# Mutational analysis of an antibody Fv against a Solibacillus PilZ domain-containing protein

The target is a PilZ domain-containing protein from Solibacillus.

Target sequence: MAFKRTEGFRFTFGIPIEANFTELINGKQEQLEVVKYPCEIIDVSPHGMKMFSSREIGENNNNLVQLELEFILDEVLIKAIGDIVWKKKYGDKFQYGLIFENQPGIEELIVSELKVRRRKEVGRK

Starting Fv: VH: QVQLVQSGAEVKKPGASVKVSCKASGYNIEYYLMNWMRQAPGQGLEWMGWISKDFDFAKYADKFQGRVTFTLDTSISTAYMELSRLRSDDTAVYYCARTSPSYIDEPYWGQGTLVTVSS VL: DVVMTQSPLSLPVTLGQPASISCRSSQSLLTVRGNNLLHWYLQKPGQSPQLLIYKASNRASGVPDRFSGSGSGTDFTLKISRVEAEDVGVYYCMQSLNGIYTFGQGTKLEIK

Folding the sequences together gives this model.
């Protein structure tokens, strides 16, 4: 199925959203599912995000490390698989750029939740 | 339709800098990665890095860190690659190529720009 | 750093015969969702590279079905069922993990 990119939709939060991630290593599913690490989502788009974490996510050796992100934009818990494409050190924290691994419906869900969140923010102001 | 058109061939002396342009049409360059690759005569393809307006970030391959700079001018839909302190082994054809941040199955490549570095 | 190794580096083929190119990665390219981040390009003489196969086995738009890709994890193969004159060029595998692109050395396919 051809993927249609959602253009022009990156949402930057006034206050970063608290969230969690699990590290997934190279098809070894069990060990990393037990430990969740905190992170703060700076912005999100249908295809990726920027986040902060105090966790230094692995310098690779021979293993692929992917992240399972869990976050809420409005009311629905969103679980997405993210690949780190860049890392930047900020004191004792790290900022990460992530691209979501494609999965059915993830982009539409993110867009839908962000639209509702935006409407609620405008309505309160 | 997506099209990437690069600037013309250049001849430079060692120690100089070169700036290659890549003008994009048929899409909005703010929402995609712009990659730069090069190919020395008779050699294979070598990735130099990418720039993203969306991430507000430029990623450089380790080999080029400190010598290469990528920029974007979104007002004219143009990406730039500047390589400094040129050496004779920087002689190559330089390519820009667009990829999707979350999908890479349909990249688009520029026509290439020959940069010759000679004494 | 991921190292990509192709074999053979030179591939003379009789017109109409099959061809096979191997690519090996120093690191697994298989994601949690079952995608192999390994791609094949063809660079015809005097041209920019063009995508043939993405995610190990998916043909790019407009690519003839005589081209096929297979493999998973660290070992991948590109096959051409019947080589035609227009297939001459250099074939590259490329990995795309973590926003880093690494090409193999290339395989030069020639008609003998």
């Amino acid at each position: 199925m051809a993927f249609k990119r959602t253009e022009g939709f990156r949402f930057t939060f006034g206050i970063p959203i608290e969230a969690n991630f699990t590290e997934l290593i190279n098809g070894k599913q069990e060990q990393l599912e037990v430990v969740k690490y905190p992170c703060e989502i700076i912005d999100v788009s249908p295809h990726g995000m920027k986040m902060f974490s105090s966790r230094e996510i692995g310098e690779n050796n021979n293993n692929l490390v992917q992240l399972e992100l869990e976050f809420i934009l409005d009311e629905v818990l969103i679980k997405a698989i993210g690949d780190i494409v860049w890392k930047k050190k900020y004191g004792d924290k790290f900022q990460y750029g992530l691209i979501f691994e494609n999965q059915p419906g993830i982009e539409e869900l993110i867009v839908s939740e962000l639209k509702v969140r935006r409407r609620k923010e405008v309505g309160r102001k | 339709q997506v099209q990437l058109v690069q600037s013309g061939a250049e001849v430079k002396k060692p120690g100089a800098s070169v700036k290659v342009s890549c003008k994009a049409s048929g899409y909005n360059i703010e929402y995609y990665l712009m990659n730069w690759m090069r190919q020395a005569p008779g050699q294979g393809l070598e990735w130099m890095g990418w720039i993203s307006k969306d991430f507000d970030f430029a990623k450089y391959a380790d080999k080029f860190q400190g010598r290469v700079t990528f920029t974007l001018d979104t007002s004219i839909s143009t990406a730039y690659m500047e390589l400094s302190r040129l050496r004779s082994d920087d002689t190559a054809v330089y390519y820009c190529a667009r990829t999707s941040p979350s999908y890479i199955d349909e990249p688009y490549w520029g026509q290439g720009t020959l940069v010759t570095v000679s004494s | 750093d991921v190292v990509m190794t192709q074999s053979p580096l030179s591939l003379p083929v009789t017109l109409g015969q099959p061809a096979s190119i191997s690519c090996r990665s120093s690191q697994s390219l298989l994601t949690v969702r079952g995608n192999n981040l390994l791609h094949w390009y063809l660079q015809k003489p005097g041209q920019s590279p063009q995508l043939l196969i993405y995610k190990a086995s998916n043909r790019a738009s407009g690519v003839p079905d005589r081209f096929s890709g297979s493999g998973s994890g660290t070992d991948f193969t590109l096959k051409i069922s019947r080589v035609e004159a227009e297939d001459v060029g250099v074939y590259y595998c490329m990995q795309s993990l973590n926003g880093i692109y690494t090409f193999g050395q290339g395989t030069k396919l020639e008609i003998k």

All structures and binding effects described here are predicted by computation, and none has been measured. Numbering is sequential along each chain, with H: and L: marking the antibody's heavy and light chains and target residues left unprefixed.

## Design 1: H:F55L

The CDR-H2 mutation H:F55L is predicted to be strongly deleterious. Phenylalanine lies against the target strand residues V85, W86, G97, L98 and I99, whereas leucine reaches only G48 and I99. Nearby, H:D54 exchanges its salt bridge to R10 for a hydrogen bond to S45. New contacts from H:W50 to I99 and H:D56 to K50 do not compensate, suggesting that this surface needs the breadth of an aromatic ring. The starting Fv remains the incumbent.

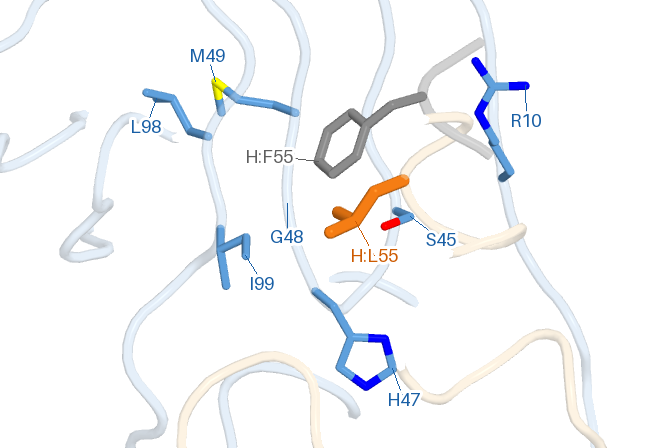
H:F55L near R10, G48, L98 and I99, with the old side chain in gray, the new one in orange and target residues in blue. These views use one predicted model apiece and draw its polar contacts as dashes; the text goes by what most predictions agree on, which may be fewer bonds.

## Design 2: L:G99H

With L:G99H in CDR-L3, predicted affinity rises. Glycine only grazes V85, but histidine rests against D83, V85 and I99 and hydrogen-bonds to D83. The heavy chain adjusts as well: H:W50 gains I99, and H:F55 trades V85, W86 and G97 for R10 and H47. The imidazole probably fills vacant space where hydrophobic and polar surfaces meet. This design becomes the incumbent.

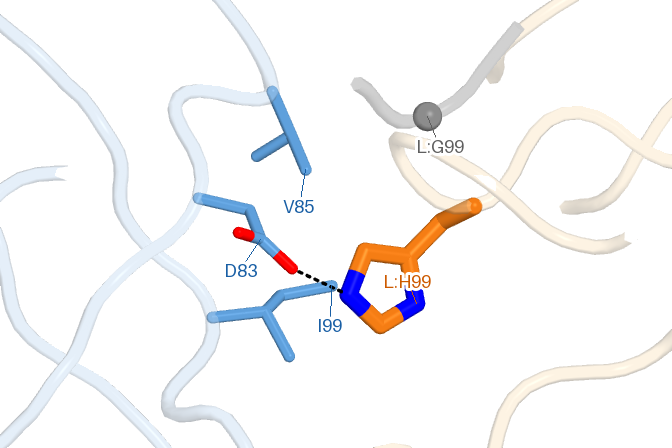
L:G99H with target residues D83, V85 and I99.

## Design 3: H:D54A and H:S102Y

Predicted affinity falls sharply when H:D54A is combined with H:S102Y. In the incumbent, H:D54 holds R10 through a salt bridge and a backbone hydrogen bond, while H:S102 in CDR-H3 hydrogen-bonds to H47 and E107. The variant cannot be placed reliably on the target, so its contacts are unknown. Loss of charge and crowding at a small polar site are both plausible causes. Neither mutation is kept.

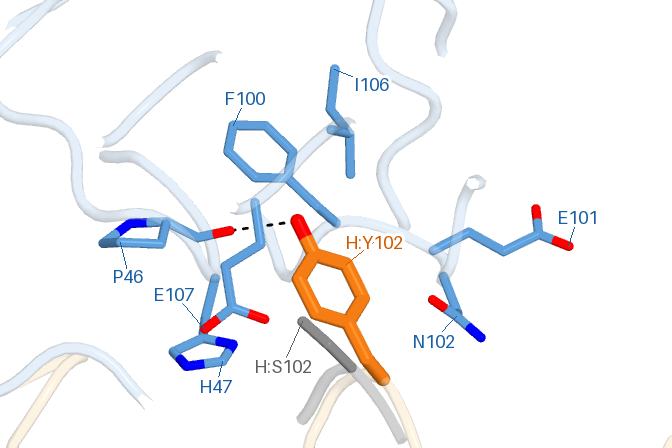
H:S102Y in the vicinity of H47, N102 and E107.

## Design 4: H:S100Y

H:S100Y in CDR-H3 is predicted to be neutral. Serine makes marginal contact with H47, whereas tyrosine reaches F3, R5, H47 and E107 and hydrogen-bonds to E107 and the T6 backbone. However, H:Y103 loses both its packing and its hydrogen bond with E107. The new ring seems to take over a neighbour's role, so that gains and losses cancel. The incumbent is unchanged.

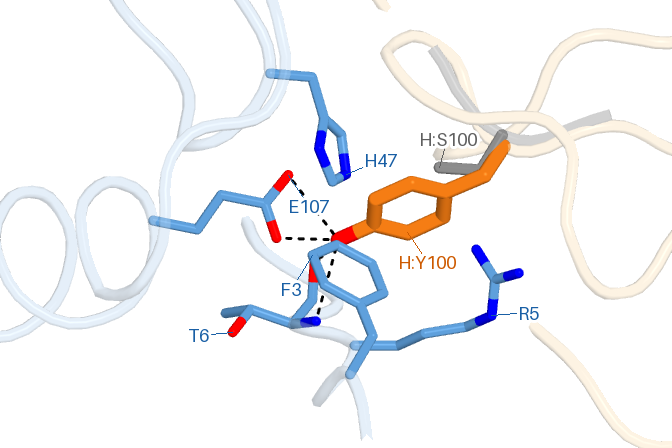
H:S100Y with F3, R5, T6, H47 and E107.

## Design 5: H:N28V and L:T31N

Together, H:N28V and L:T31N are predicted to be deleterious, and both are dropped. Either residue at H:28, in CDR-H1, only brushes E7. In CDR-L1, asparagine preserves the hydrogen bond from L:T31 to E101 but not the accompanying packing, and L:R33 loses its hydrogen bond to Q103. These losses point toward the light-chain mutation, although the pairing prevents a firm assignment.

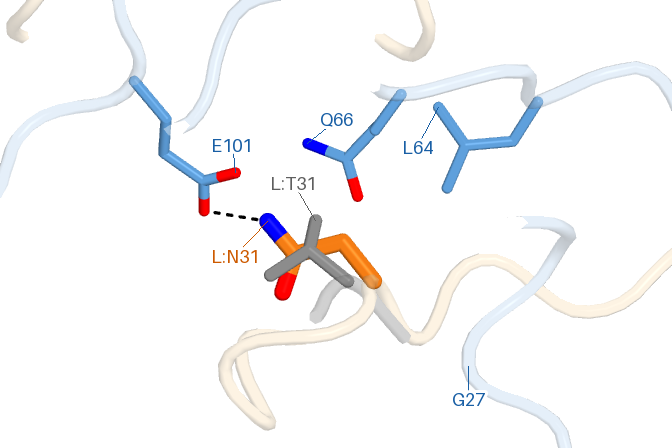
L:T31N alongside L64, Q66 and E101.

## Design 6: H:Y32K and L:H99V

Pairing H:Y32K with L:H99V produces a large fall in predicted affinity. Neither tyrosine nor lysine at H:32 engages the target consistently. Valine at L:99 still touches D83, V85 and I99, but its side chain cannot hydrogen-bond. The Fv shifts, giving L:N98 a hydrogen bond to D83 while separating H:F55 from R10, H:P101 from H47 and H:Y103 from R5. Either mutation could drive this movement, and the incumbent stands.

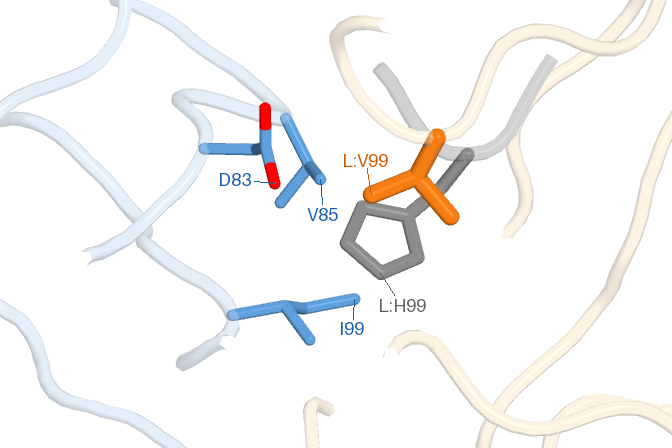
L:H99V beside D83, V85 and I99.

## Design 7: H:Y27R and H:D54W

The combination of H:Y27R and H:D54W is predicted to be deleterious. Arginine forms a salt bridge to E7 from a previously unengaged CDR-H1 position. Tryptophan lies against R10 and S45 and makes a backbone hydrogen bond to K50, but gives up the aspartate's salt bridge and hydrogen bond to R10. H:F55 also leaves R10 and H47 for V85 and W86. The lost charge pair may matter more than the new one, and neither mutation is retained.

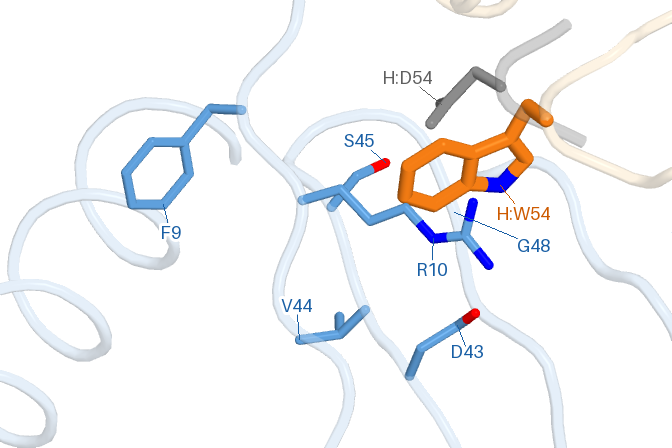
H:D54W near F9, R10 and S45.

## Design 8: H:F57L and L:L97I

Predicted affinity falls with H:F57L and L:L97I, leaving the incumbent in place. Leucine at H:57 keeps the CDR-H2 contact with W86 and adds V85, while isoleucine at L:97 keeps the CDR-L3 contact with L64. The contacts do not explain the decline. An aromatic ring may suit the W86 indole better, but altered branching at L:97 could also contribute.

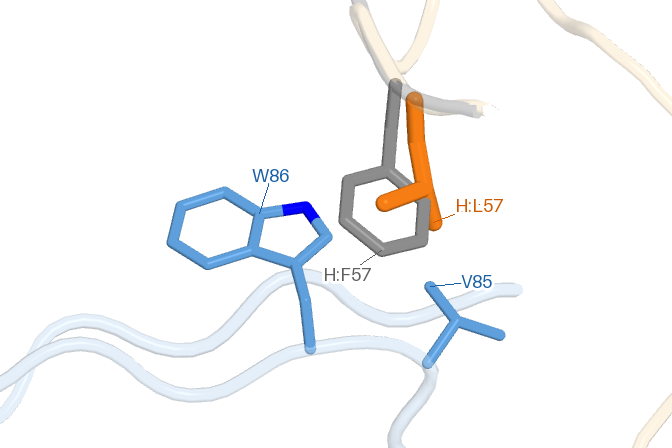
H:F57L with V85 and W86.

## Design 9: H:F55L

H:F55L, now in the presence of L:H99, is again predicted to be deleterious, though less severely than in design 1. Here phenylalanine touches R10, H47, G48 and I99, of which leucine retains only I99. H:F57 picks up V85, but H:Y103 loses its packing with R5. In both backgrounds, the smaller side chain appears to cover too little of the target. Phenylalanine stays.

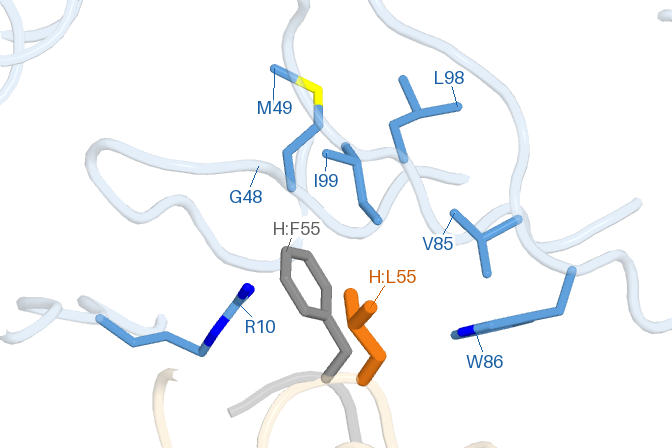
H:F55L among R10, G48, V85 and I99.

## Design 10: L:V32A

L:V32A in CDR-L1 is predicted to be beneficial and joins L:G99H in the incumbent. Valine contacts L24, G27, Q66 and I81. Alanine keeps G27, I81 and the backbone hydrogen bond to Q66, and nothing new forms, so the contacts alone do not account for the gain. One possibility is that a smaller side chain lets the loop settle with less strain while its main-chain anchor survives.

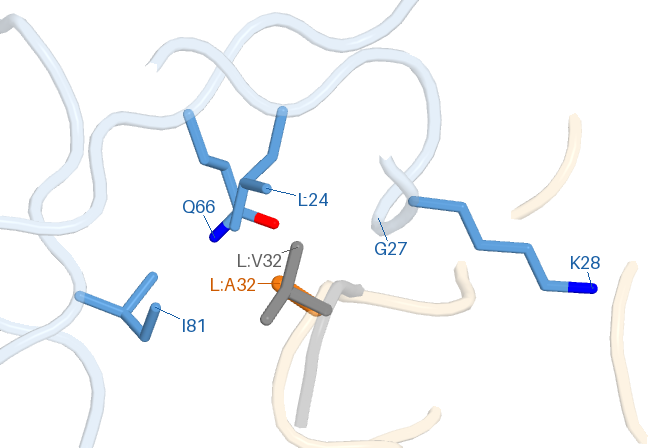
L:V32A with L24, G27, Q66 and I81.

## Design 11: H:S52Y and H:F57Y

Predicted affinity rises when CDR-H2 receives both H:S52Y and H:F57Y. H:Y52 reaches I99, where serine had no persistent target contact, and H:Y57 keeps an aromatic ring against W86. H:F55 leaves G48 and gains M49, K50 and V85, while L:H99 loses its packing and hydrogen bond with D83. Fuller coverage of the target's strands probably outweighs that loss, although the two contributions cannot be separated. Both mutations pass into the incumbent.

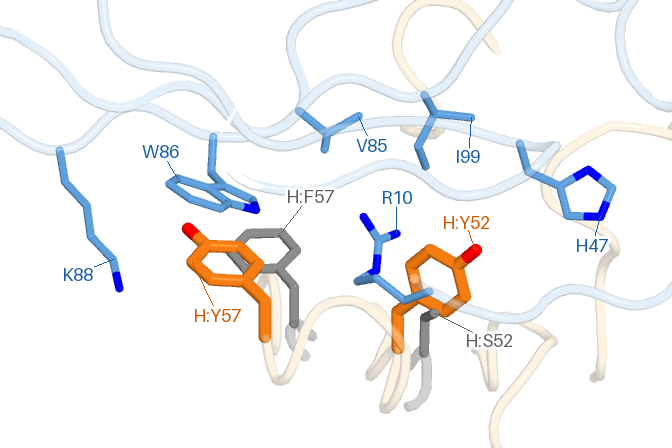
H:S52Y and H:F57Y near V85, W86, K88 and I99.

## Design 12: H:Y103S and L:A32V

H:Y103S together with the reversion L:A32V is predicted to be deleterious. Serine forfeits the tyrosine's packing with R5 and E107 and its hydrogen bond to E107. The hydrogen bond from H:S102 to H47 also disappears, as do the salt bridges from H:D105 and H:E106 to R5, suggesting that the ring helps organize CDR-H3. L:V32 regains packing with L24 and Q66, but was the less favorable residue in design 10 and may share responsibility. The incumbent is retained.

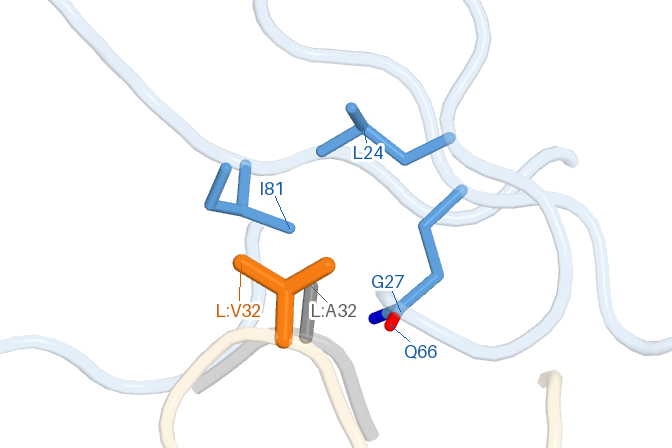
L:A32V with L24, G27, Q66 and I81.

## Design 13: H:Y52I and H:F55V

With H:Y52I and H:F55V, predicted affinity falls steeply. Isoleucine still meets I99, but valine replaces the extensive packing of H:F55 with only a backbone hydrogen bond to W86. The Fv moves, forming some contacts elsewhere while breaking the hydrogen bonds from H:K59 to the V85 backbone and from H:S102 to H47. The result fits the preference for a ring at H:55 inferred from designs 1 and 9, though H:Y52I may add to the cost. Both mutations are discarded.

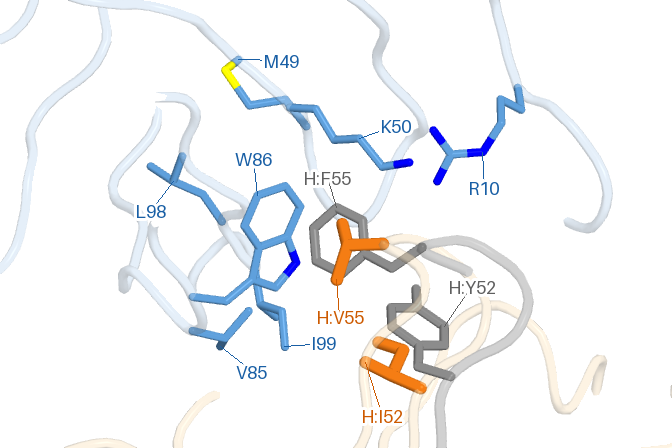
H:Y52I and H:F55V amid R10, M49, V85, W86 and I99.

## Design 14: H:Y31W and H:W50R

The pair H:Y31W and H:W50R is predicted to be highly deleterious and is not carried forward. In the incumbent, H:Y31 lies along the loop residues E7, G8 and F9 and hydrogen-bonds to the G8 backbone, while H:W50 covers V85. No dependable binding geometry emerges for the variant. Removing the tyrosine hydroxyl or bringing a charge up to hydrophobic V85 could each be costly.

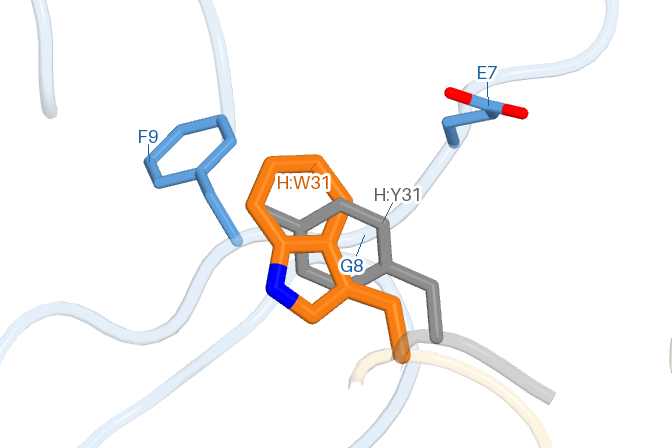
H:Y31W near E7, G8 and F9, with the variant superimposed on the earlier design's pose.

## Design 15: H:Y57M

H:Y57M alone causes a large fall in predicted affinity, so tyrosine is kept. Both side chains touch W86, and no other contact change accounts for the effect. A flat, rigid ring plausibly complements the indole better than flexible methionine does. This reading also fits leucine in design 8 and the acceptance of both phenylalanine and tyrosine here.

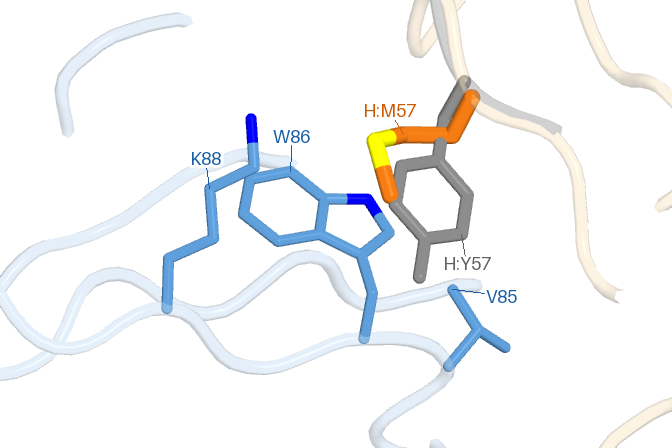
H:Y57M beside V85, W86 and K88.

## Design 16: H:D54A

On its own, H:D54A is predicted to be deleterious. Alanine only skims R10 and K50, losing the salt bridge and backbone hydrogen bond to R10. H:F55 also loses R10 and M49, and H:Y31 its hydrogen bond to G8, although H:Y103 gains one to N102. Consistent with designs 3 and 7, the carboxylate appears to secure R10 and may steady the surrounding contacts. The incumbent keeps its aspartate.

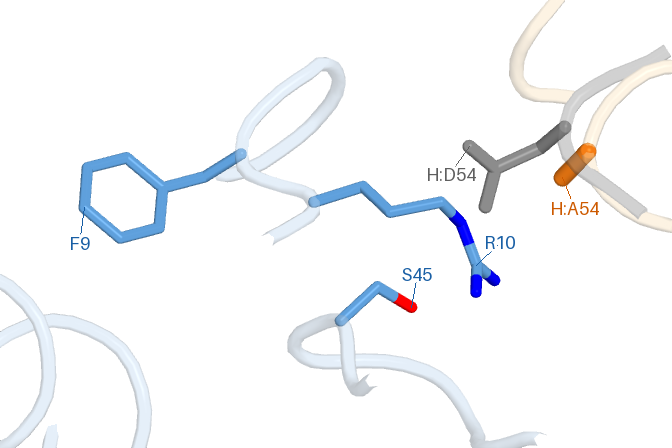
H:D54A with F9, R10 and S45.

## Design 17: H:Y31F and H:P101H

Predicted affinity falls sharply with H:Y31F and H:P101H, and neither is adopted. Phenylalanine still touches G8 but loses E7, F9 and the hydrogen bond to the G8 backbone. Histidine adds a hydrogen bond to H47, yet H:S102 loses its own to that residue. The packing of H:Y103 with R5 and the backbone hydrogen bond from H:D54 to R10 also go. The missing hydroxyl, the loss of proline's restraint on CDR-H3, or both may be responsible.

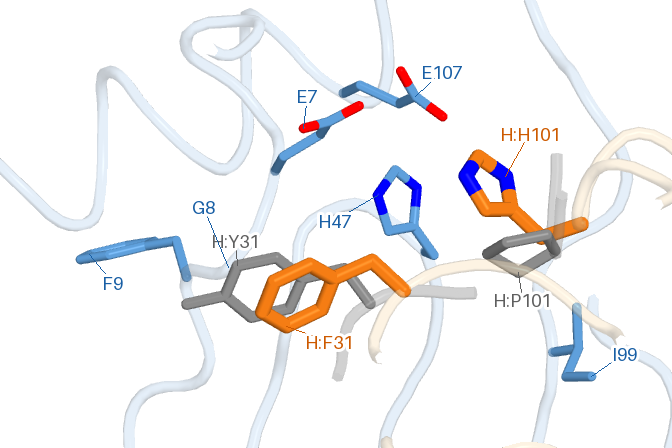
H:Y31F and H:P101H with E7, G8, F9, H47 and E107.

## Final design and target preferences

The best design overall is design 11, which carries H:S52Y, H:F57Y, L:V32A and L:G99H. Its predicted affinity is far above that of the starting Fv, and its interface is modelled with confidence.

Final Fv: VH: QVQLVQSGAEVKKPGASVKVSCKASGYNIEYYLMNWMRQAPGQGLEWMGWIYKDFDYAKYADKFQGRVTFTLDTSISTAYMELSRLRSDDTAVYYCARTSPSYIDEPYWGQGTLVTVSS VL: DVVMTQSPLSLPVTLGQPASISCRSSQSLLTARGNNLLHWYLQKPGQSPQLLIYKASNRASGVPDRFSGSGSGTDFTLKISRVEAEDVGVYYCMQSLNHIYTFGQGTKLEIK

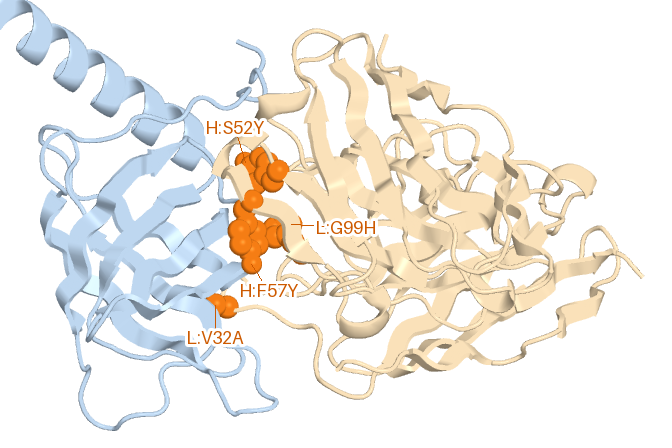
The final complex, with the target in pale blue, the Fv in pale orange and side chains that differ from the start as orange spheres.

The predictions favor aromatic coverage of the target strands around V85, W86 and I99. Single mutations support this most directly for phenylalanine at H:55 and for an aromatic ring at H:57 against W86. H:W50 and H:Y52 extend the cluster, though they were changed only in pairs. At L:99, histidine is preferred to glycine, and it retains contact with I99 in the final design without the hydrogen bond to D83.

Around this core, the models favor matched polar groups, most clearly an aspartate at H:54 opposite R10. Paired mutations suggest keeping tyrosine at H:31 for the G8 backbone, proline and serine at H:101 and H:102 beside H47, tyrosine at H:103 against R5 and E107, and threonine at L:31 for E101. The acidic H:D105 and H:E106 pair with R5 but were not varied. At L:32, alanine is preferred to valine and preserves the backbone hydrogen bond to Q66.

The predictions argue against replacing the rings at H:55 and H:57 with aliphatic side chains or removing the charge at H:54. They also give little reason to add peripheral contacts at the expense of existing ones, since such exchanges leave predicted affinity unchanged or lower.